# An antibody Fv against a bacterial DndE family protein

The surface covered on this DndE family protein took in a lysine-rich helix, a loop bearing both acidic and hydrophobic side chains, and the short strand that followed it. The binder was an antibody Fv.

Target: MNYLPNEIVLSVKTTHKFSYIKQKVGITPNIMARIAILKALELDLKPSNLETPESLNQKIPRDIAFGDYSDIFNFGIKEYIDNHSYTGDITELITNLIETGSYKIGNFKKYQDLETSL

Starting Fv: VH: QVQLVQSGAEVRKPGASVTVSCKTSGYDLEDSFLVWVRQAPGQGLEWMGVIEGYLGNTYFAQKFKGRVTLTRDTSTSTVFMELSSLRSDDTAIYYCARYGPDPDDDDDYNFRFFWGQGTLVTVSS VL: DIVMTQSPLSLPVTPGEAASISCRSSQSLVDSYGDTYLDWYLQKPGQSPQLLIYLLSNRHTGVPHRFSGSGSGTEFTLKISRVEAEDVGVYYCMQYRGSITFGQGTKVEIK

Structure prediction before any mutation:
Amino acid sequence: MNYLPNEIVLSVKTTHKFSYIKQKVGITPNIMARIAILKALELDLKPSNLETPESLNQKIPRDIAFGDYSDIFNFGIKEYIDNHSYTGDITELITNLIETGSYKIGNFKKYQDLETSL
Amino acid sequence: QVQLVQSGAEVRKPGASVTVSCKTSGYDLEDSFLVWVRQAPGQGLEWMGVIEGYLGNTYFAQKFKGRVTLTRDTSTSTVFMELSSLRSDDTAIYYCARYGPDPDDDDDYNFRFFWGQGTLVTVSS
Amino acid sequence: DIVMTQSPLSLPVTPGEAASISCRSSQSLVDSYGDTYLDWYLQKPGQSPQLLIYLLSNRHTGVPHRFSGSGSGTEFTLKISRVEAEDVGVYYCMQYRGSITFGQGTKVEIK
Repeated sequence: MNYLPNEIVLSVKTTHKFSYIKQKVGITPNIMARIAILKALELDLKPSNLETPESLNQKIPRDIAFGDYSDIFNFGIKEYIDNHSYTGDITELITNLIETGSYKIGNFKKYQDLETSL
Repeated sequence: QVQLVQSGAEVRKPGASVTVSCKTSGYDLEDSFLVWVRQAPGQGLEWMGVIEGYLGNTYFAQKFKGRVTLTRDTSTSTVFMELSSLRSDDTAIYYCARYGPDPDDDDDYNFRFFWGQGTLVTVSS
Repeated sequence: DIVMTQSPLSLPVTPGEAASISCRSSQSLVDSYGDTYLDWYLQKPGQSPQLLIYLLSNRHTGVPHRFSGSGSGTEFTLKISRVEAEDVGVYYCMQYRGSITFGQGTKVEIK
């Protein structure tokens, strides 16, 4: 079963942070979203429920967000849902996992700082 | 420095369309949102819609759905707002505003609004 | 839509005195991380709006320290500690927690 929605939604704060990272080091928001999800799944983070404004948040199509790695992310999301008995909206879950994971990444101004932040 | 320069004033008859351009500089258009706000004479500010610079997604205020089209040309860093089926009560100053990072502020990456100079659109018989 | 209500709508002031403008939202503007999505703008006569305060209380670069913003989730205040002649114009609060909406404006003028 495919748990990945047709698009992922970034919170406003995540939109700001990933734009900053792109501006400083050139890593695009879709790559940063992958890293943030993996970080949240690795640490088994329990995200808070976040309401996201609809007009000023970034939305990324599934194919751009996950690229060739859709199967891996689908498996990881399925395992998270099963392990936490999650019954809510999956787009909201992914938004909240990205937000929580992005908190663990930290801010950086140079590509070299990314390795330290992970 | 972020700058937004809008196209010049327009005069149209009811039923026509108008396009206002907003040329941006001092930041990457793909890193931000461009919103459109209008102000009728002697009135307050009214949001019309937004185009996201990265992927070109658009969102509109309910009042303007079906009449407003937003497009972007990233190669020229320009956003275009087209308002169709004009009525006399569409006479207003139309502003573009960029919602995005301040490139001169390394300490606060929170987005801020930077406004263009405005474009007067007059709709009269 | 989130309704923004400003008061007063007209504020005659004497230079050197303090001024206070209130804004109330129909819904909370605070997210789960504590950020409040409220800006204050000044539109001087014949000009576009200019940013004074973003995210409730952050002063934009170059804005004089006599301007300060504060508030709760639904009630917000812009204060001008000592009004100067250059501060005349219309002040707007704007929320962007949801679809963008503005207060009606507060016209500040010298009496």

All structures and binding outcomes were computed, with none measured in the laboratory. Numbering is sequential along each chain; binder residues carry VH or VL, and all others belong to the target. Each candidate was made from, and compared with, the best design so far, called the parent.

## VH F33I + E52G

Engineered into the parent, VH F33I + E52G preserved predicted binding. In CDR-H1, VH Phe33 had rested against Thr15, Leu56 and Asn57; the smaller isoleucine kept only Leu56. Glycine in CDR-H2 gave up the hydrogen bond from VH Glu52 to Gln58. New salt bridges to Lys13 and Lys109 may have compensated. The starting design remained the parent.

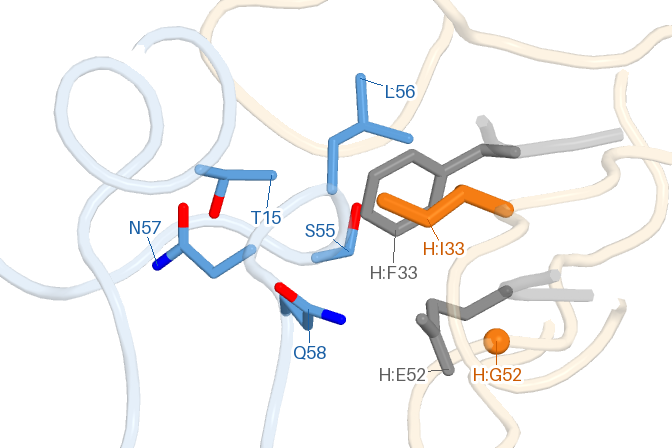
VH F33I + E52G with Thr15, Leu56, Asn57 and Gln58, showing old side chains in gray, new ones in orange and target residues in blue. The close-ups each come from a single predicted structure, whose polar contacts are dashed; the text goes by what most predictions agree on, which may be fewer bonds.

## VH Y54Q + L55V

VH Y54Q + L55V left the Fv an equally good binder in the model. The CDR-H2 tyrosine had lain against Pro29 and Gln58 and hydrogen-bonded to Asn30, whereas glutamine bonded to Gln58. Valine retained the leucine's contact with Pro61. This region appeared to tolerate smaller side chains, and the parent stood.

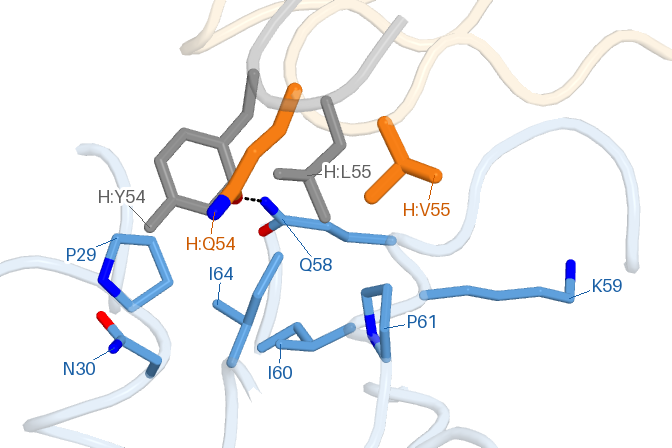
VH Y54Q + L55V with Pro29, Asn30, Gln58 and Pro61.

## VH L55W

Relative to the parent, VH L55W made an equivalent predicted binder. Where leucine had met Pro61, tryptophan spread across Gln58, Ile60, Pro61 and Ile64 and hydrogen-bonded to the Lys59 backbone. Elsewhere, VL Arg97 lost its bond to the Glu51 backbone. Broader coverage brought no net benefit, and the swap was not kept.

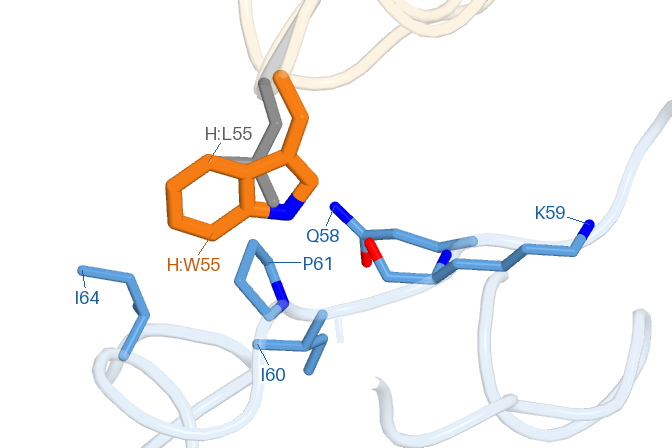
VH L55W with Gln58, Lys59, Ile60, Pro61 and Ile64.

## VH V50E + VL D35N

Computed ranking placed VH V50E + VL D35N far below the parent. No reliable bound structure emerged, so only the old contacts offered clues. VH Val50 in CDR-H2 had packed against Leu56, an unfavorable neighbor for a carboxylate. VL Asp35 in CDR-L1 had formed a salt bridge with Lys13, which neutral asparagine cannot do. Either swap could have been responsible, and both were discarded.

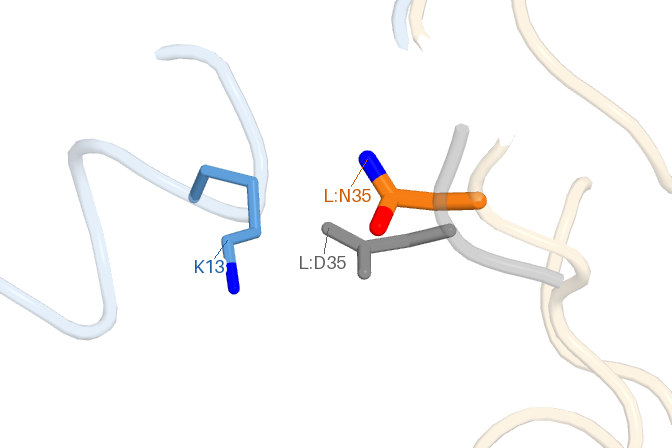
VL D35N with Lys13, the variant laid onto the parent's pose.

## VH E52N + Y109P

Introducing VH E52N + Y109P loosened predicted binding. VH Asn52 only grazed Gln58, losing the glutamate's hydrogen bond. In CDR-H3, VH Tyr109 had covered His16, Lys17, Tyr20 and Asn107, while proline reached just Tyr20. VH Phe33 also slipped from Leu56 and Asn57. Since VH position 52 had tolerated glycine in another pairing, the small, backbone-constraining proline was the likelier cause, though it was never tested alone. The parent was retained.

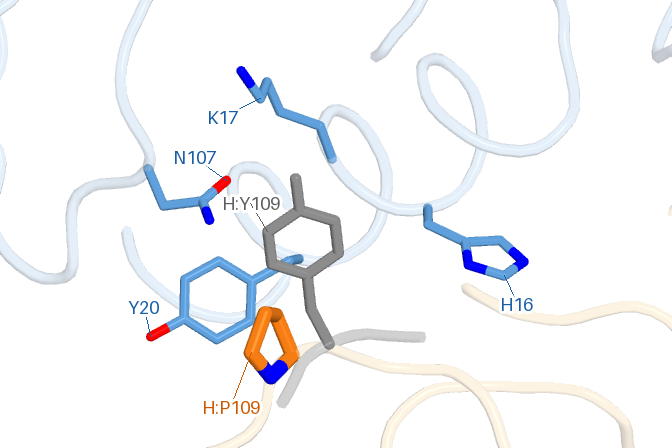
VH Y109P with His16, Lys17, Tyr20 and Asn107.

## VH Y54N

VH Y54N left the Fv about as strong a predicted binder as before. Asparagine surrendered the ring's packing on Pro29 and the hydrogen bond to Asn30, and merely brushed Gln58. Together with the glutamine variant, this suggested that the tyrosine contributed little despite its contacts. The parent was unchanged.

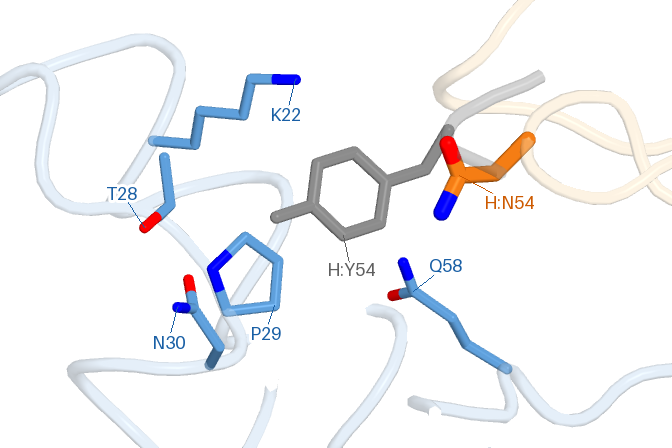
VH Y54N with Pro29, Asn30 and Gln58.

## VH L55N + D106E

Compared with the parent, VH L55N + D106E gave an equivalent binder in the prediction. Asparagine exchanged packing on Pro61 for a hydrogen bond to the Lys59 backbone. In CDR-H3, the longer glutamate maintained the aspartate's salt bridge to Lys24, conserving the charge pairing. Neither swap was adopted.

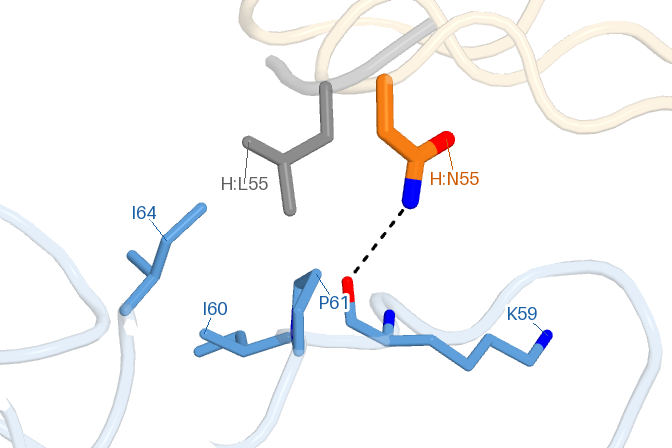
VH L55N with Lys59, Ile60 and Pro61.

## VH N110F + VL S32V

The computation placed VH N110F + VL S32V above the parent. In CDR-H3, VH Asn110 had skimmed Lys13 and His16, and phenylalanine found no steady partner. In CDR-L1, valine shifted the serine's faint contacts from Ser48 and Leu50 to Asn49 and Glu51. These contacts did not explain the gain. It may have been indirect, as VH Asp107 now paired with Lys109 and VL Tyr33 leaned on Lys13. This candidate became the parent.

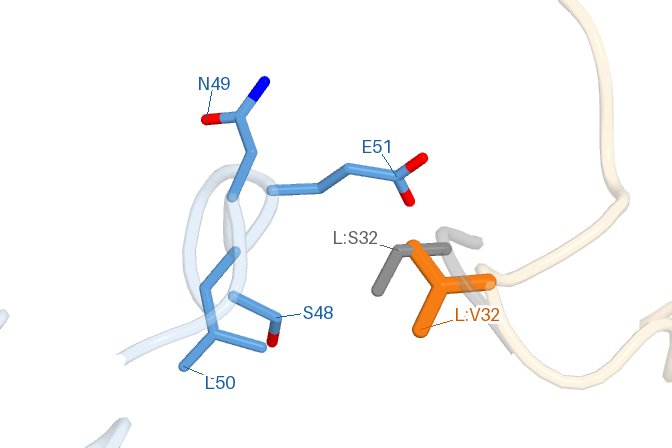
VL S32V with Ser48, Asn49, Leu50 and Glu51.

## VH F111T + VL I100L

Built into the new parent, VH F111T + VL I100L greatly weakened predicted binding. VH Phe111 in CDR-H3 had packed against His16 and Ser19, and VL Ile100 in CDR-L3 had lightly touched Ser55 and Leu56. The model gave no dependable pose for the candidate. Both swaps moved a side-chain branch point and might have disturbed the loops, but their effects could not be separated. Both were dropped.

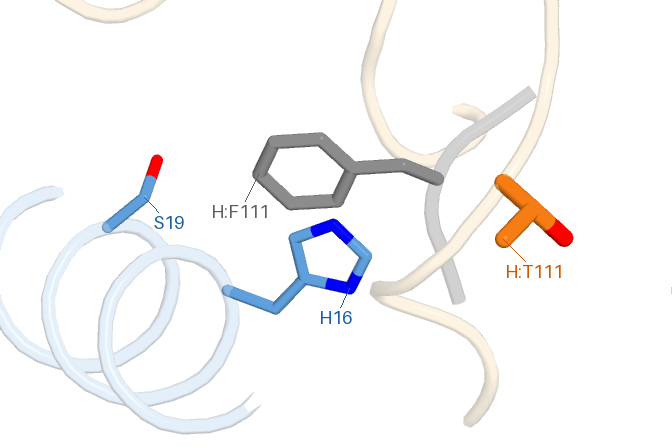
VH F111T with His16 and Ser19, the variant laid onto the parent's pose.

## VL D35Y

VL D35Y left the Fv a weaker predicted binder. Tyrosine still packed against Lys13 but could not replace the aspartate's salt bridge, and hydrogen bonds to Gln58, Lys59 and Glu99 disappeared elsewhere. This lone swap suggested that the negative charge mattered, consistent with the earlier decline involving asparagine here. The aspartate stayed.

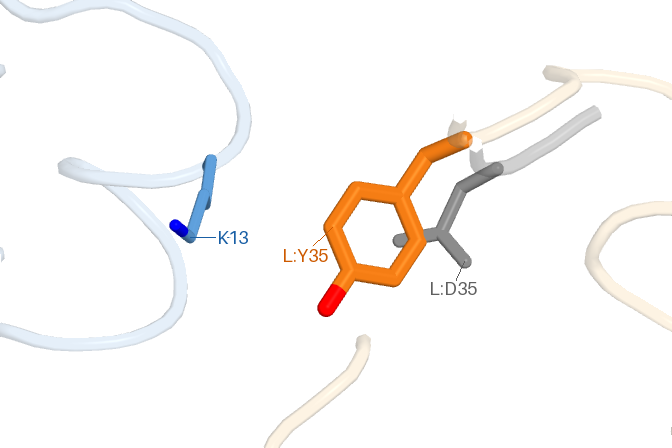
VL D35Y with Lys13.

## VH F113N + VL G98K

Relative to the parent, VH F113N + VL G98K made a far better predicted binder. VH Phe113 in CDR-H3 had scarcely reached Leu56, and asparagine made no lasting contact. In CDR-L3, VL Gly98 had offered a backbone hydrogen bond to Ser55; lysine instead lay against Glu51 and formed a salt bridge with it. Charge complementarity with this acidic loop was a plausible explanation, although neither swap was isolated. Both passed into the next parent.

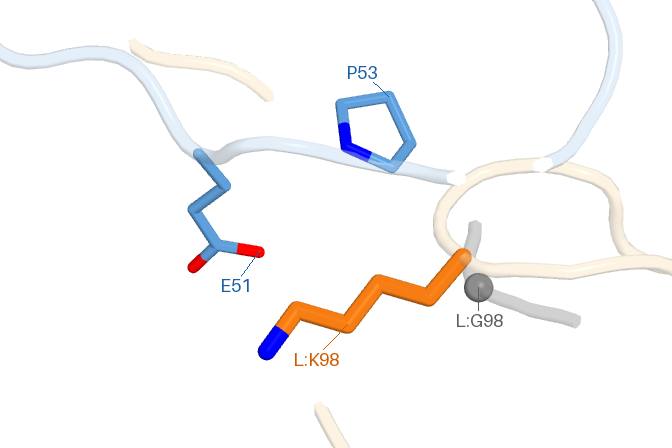
VL G98K with Glu51 and Pro53.

## VH F111R

Modelling ranked VH F111R above the parent. The phenylalanine had packed against Thr15, His16, Ser19 and Leu56, yet arginine held no steady contact with the target. Elsewhere, VH Asp105 gained a backbone hydrogen bond to Lys24, VH Asp108 settled on Lys17, and VH Tyr59 met Leu56. The benefit probably came from a rearrangement of CDR-H3, and the lost ring alone seemed unlikely to explain the earlier threonine candidate. Arginine was carried forward.

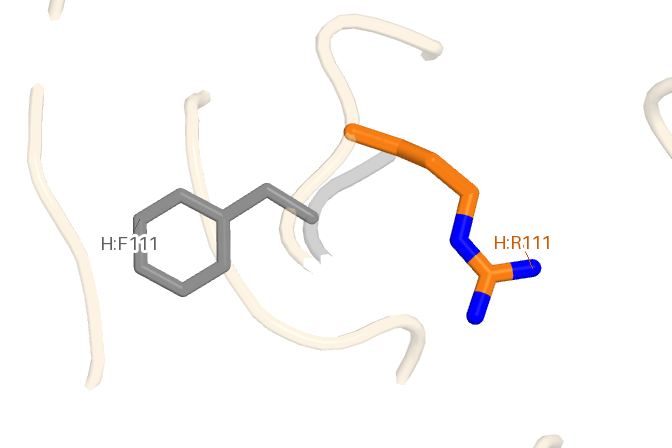
VH F111R, the old binder laid onto the new pose, with no target residue close enough to be drawn.

## VH P103D + F110D

Engineered into this parent, VH P103D + F110D sharply loosened predicted binding. VH Asp103 kept the proline's backbone hydrogen bond to Lys24 and added contact with Gln23. VH Phe110 had by now come to rest on His16 and Ser19, whereas aspartate only grazed His16. Hydrogen bonds from VH Arg98 and VH Asp102 to Gln23 also vanished. Lost aromatic packing, lost rigidity or repulsion within the already acidic CDR-H3 could each have contributed. The parent stood.

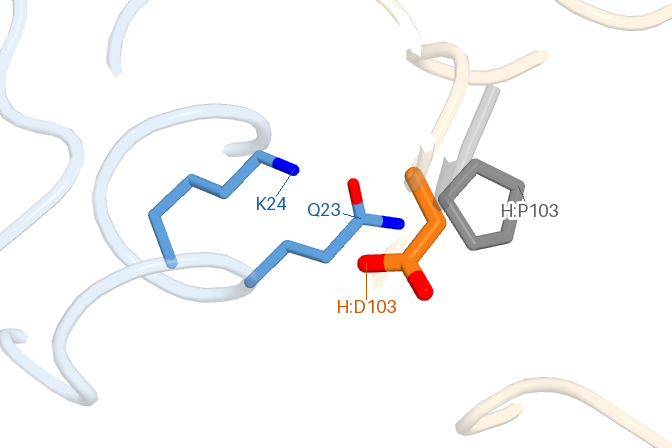
VH P103D with Gln23 and Lys24.

## VL D31T + Y33K

VL D31T + Y33K left the Fv a much weaker predicted binder. In CDR-L1, threonine lost the salt bridge from VL Asp31 to Lys13 and touched Glu51 instead. VL Tyr33 had packed against Lys13, Glu99 and Tyr103 and hydrogen-bonded to Glu99; lysine made only glancing contacts, despite the nearby glutamates. Together, the swaps made the loop more positive beside Lys13, probably a poor match. Neither was kept.

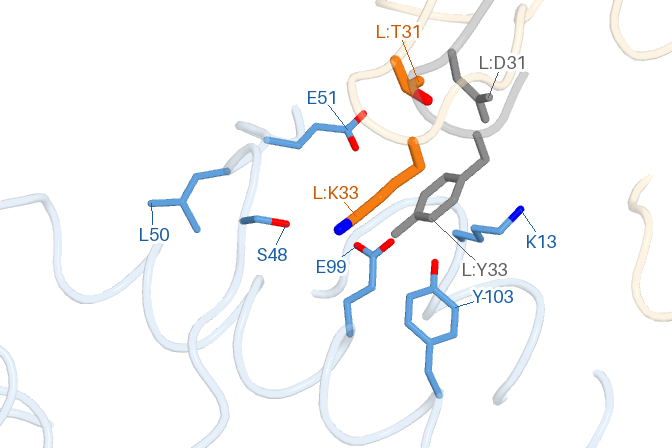
VL D31T + Y33K with Lys13, Glu51, Glu99 and Tyr103.

## The resulting design

The best design carried VH N110F + F111R + F113N and VL S32V + G98K. Its predicted binding far exceeded that of the starting Fv, and its interface was modelled with confidence.

Final Fv: VH: QVQLVQSGAEVRKPGASVTVSCKTSGYDLEDSFLVWVRQAPGQGLEWMGVIEGYLGNTYFAQKFKGRVTLTRDTSTSTVFMELSSLRSDDTAIYYCARYGPDPDDDDDYFRRNFWGQGTLVTVSS VL: DIVMTQSPLSLPVTPGEAASISCRSSQSLVDVYGDTYLDWYLQKPGQSPQLLIYLLSNRHTGVPHRFSGSGSGTEFTLKISRVEAEDVGVYYCMQYRKSITFGQGTKVEIK

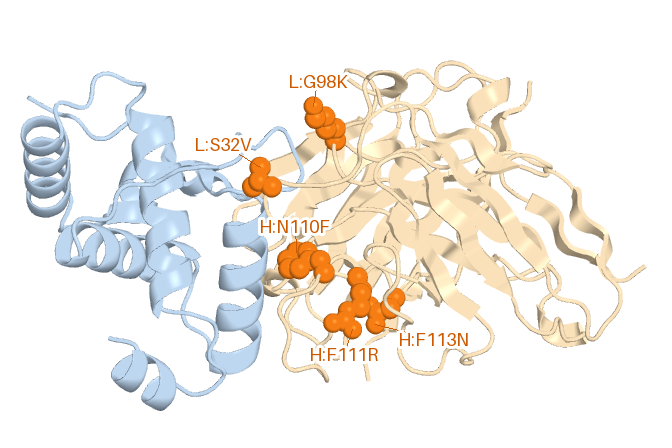
The final complex, with the target in pale blue, the binder in pale orange and side chains that differ from the start as orange spheres.

## What the target favors

The predictions favored acidic side chains facing the target's lysines. VL Asp31 and VL Asp35 paired with Lys13, with the clearest evidence for VL Asp35. VH Asp28, VH Glu30 and VH Asp31 met Lys22, and VH Asp106 met Lys109, though these pairings were not directly tested. Near Glu51, positive charge appeared useful: VL Lys98 formed the salt bridge at first, and VL Arg97 held it in the final model.

Hydrophobic and aromatic groups supplied the packing. VH Phe33, VH Val50, VH Tyr59 and VL Ile100 surrounded Leu56, VH Phe110 covered His16 and Ser19, and VL Tyr33 lay against Lys13, Glu99 and Tyr103. The CDR-H3 backbone hydrogen-bonded to Tyr20, Gln23 and Lys24, with arginine preferred over phenylalanine at VH position 111 despite its lack of steady contact. VH positions 54 and 55 accepted varied side chains without predicted gain.

The predictions disfavored removing negative charge beside Lys13. Paired swaps also cautioned, less conclusively, against placing a carboxylate next to Leu56, replacing VL Tyr33 with lysine, or trading CDR-H3 rings and prolines for more aspartates.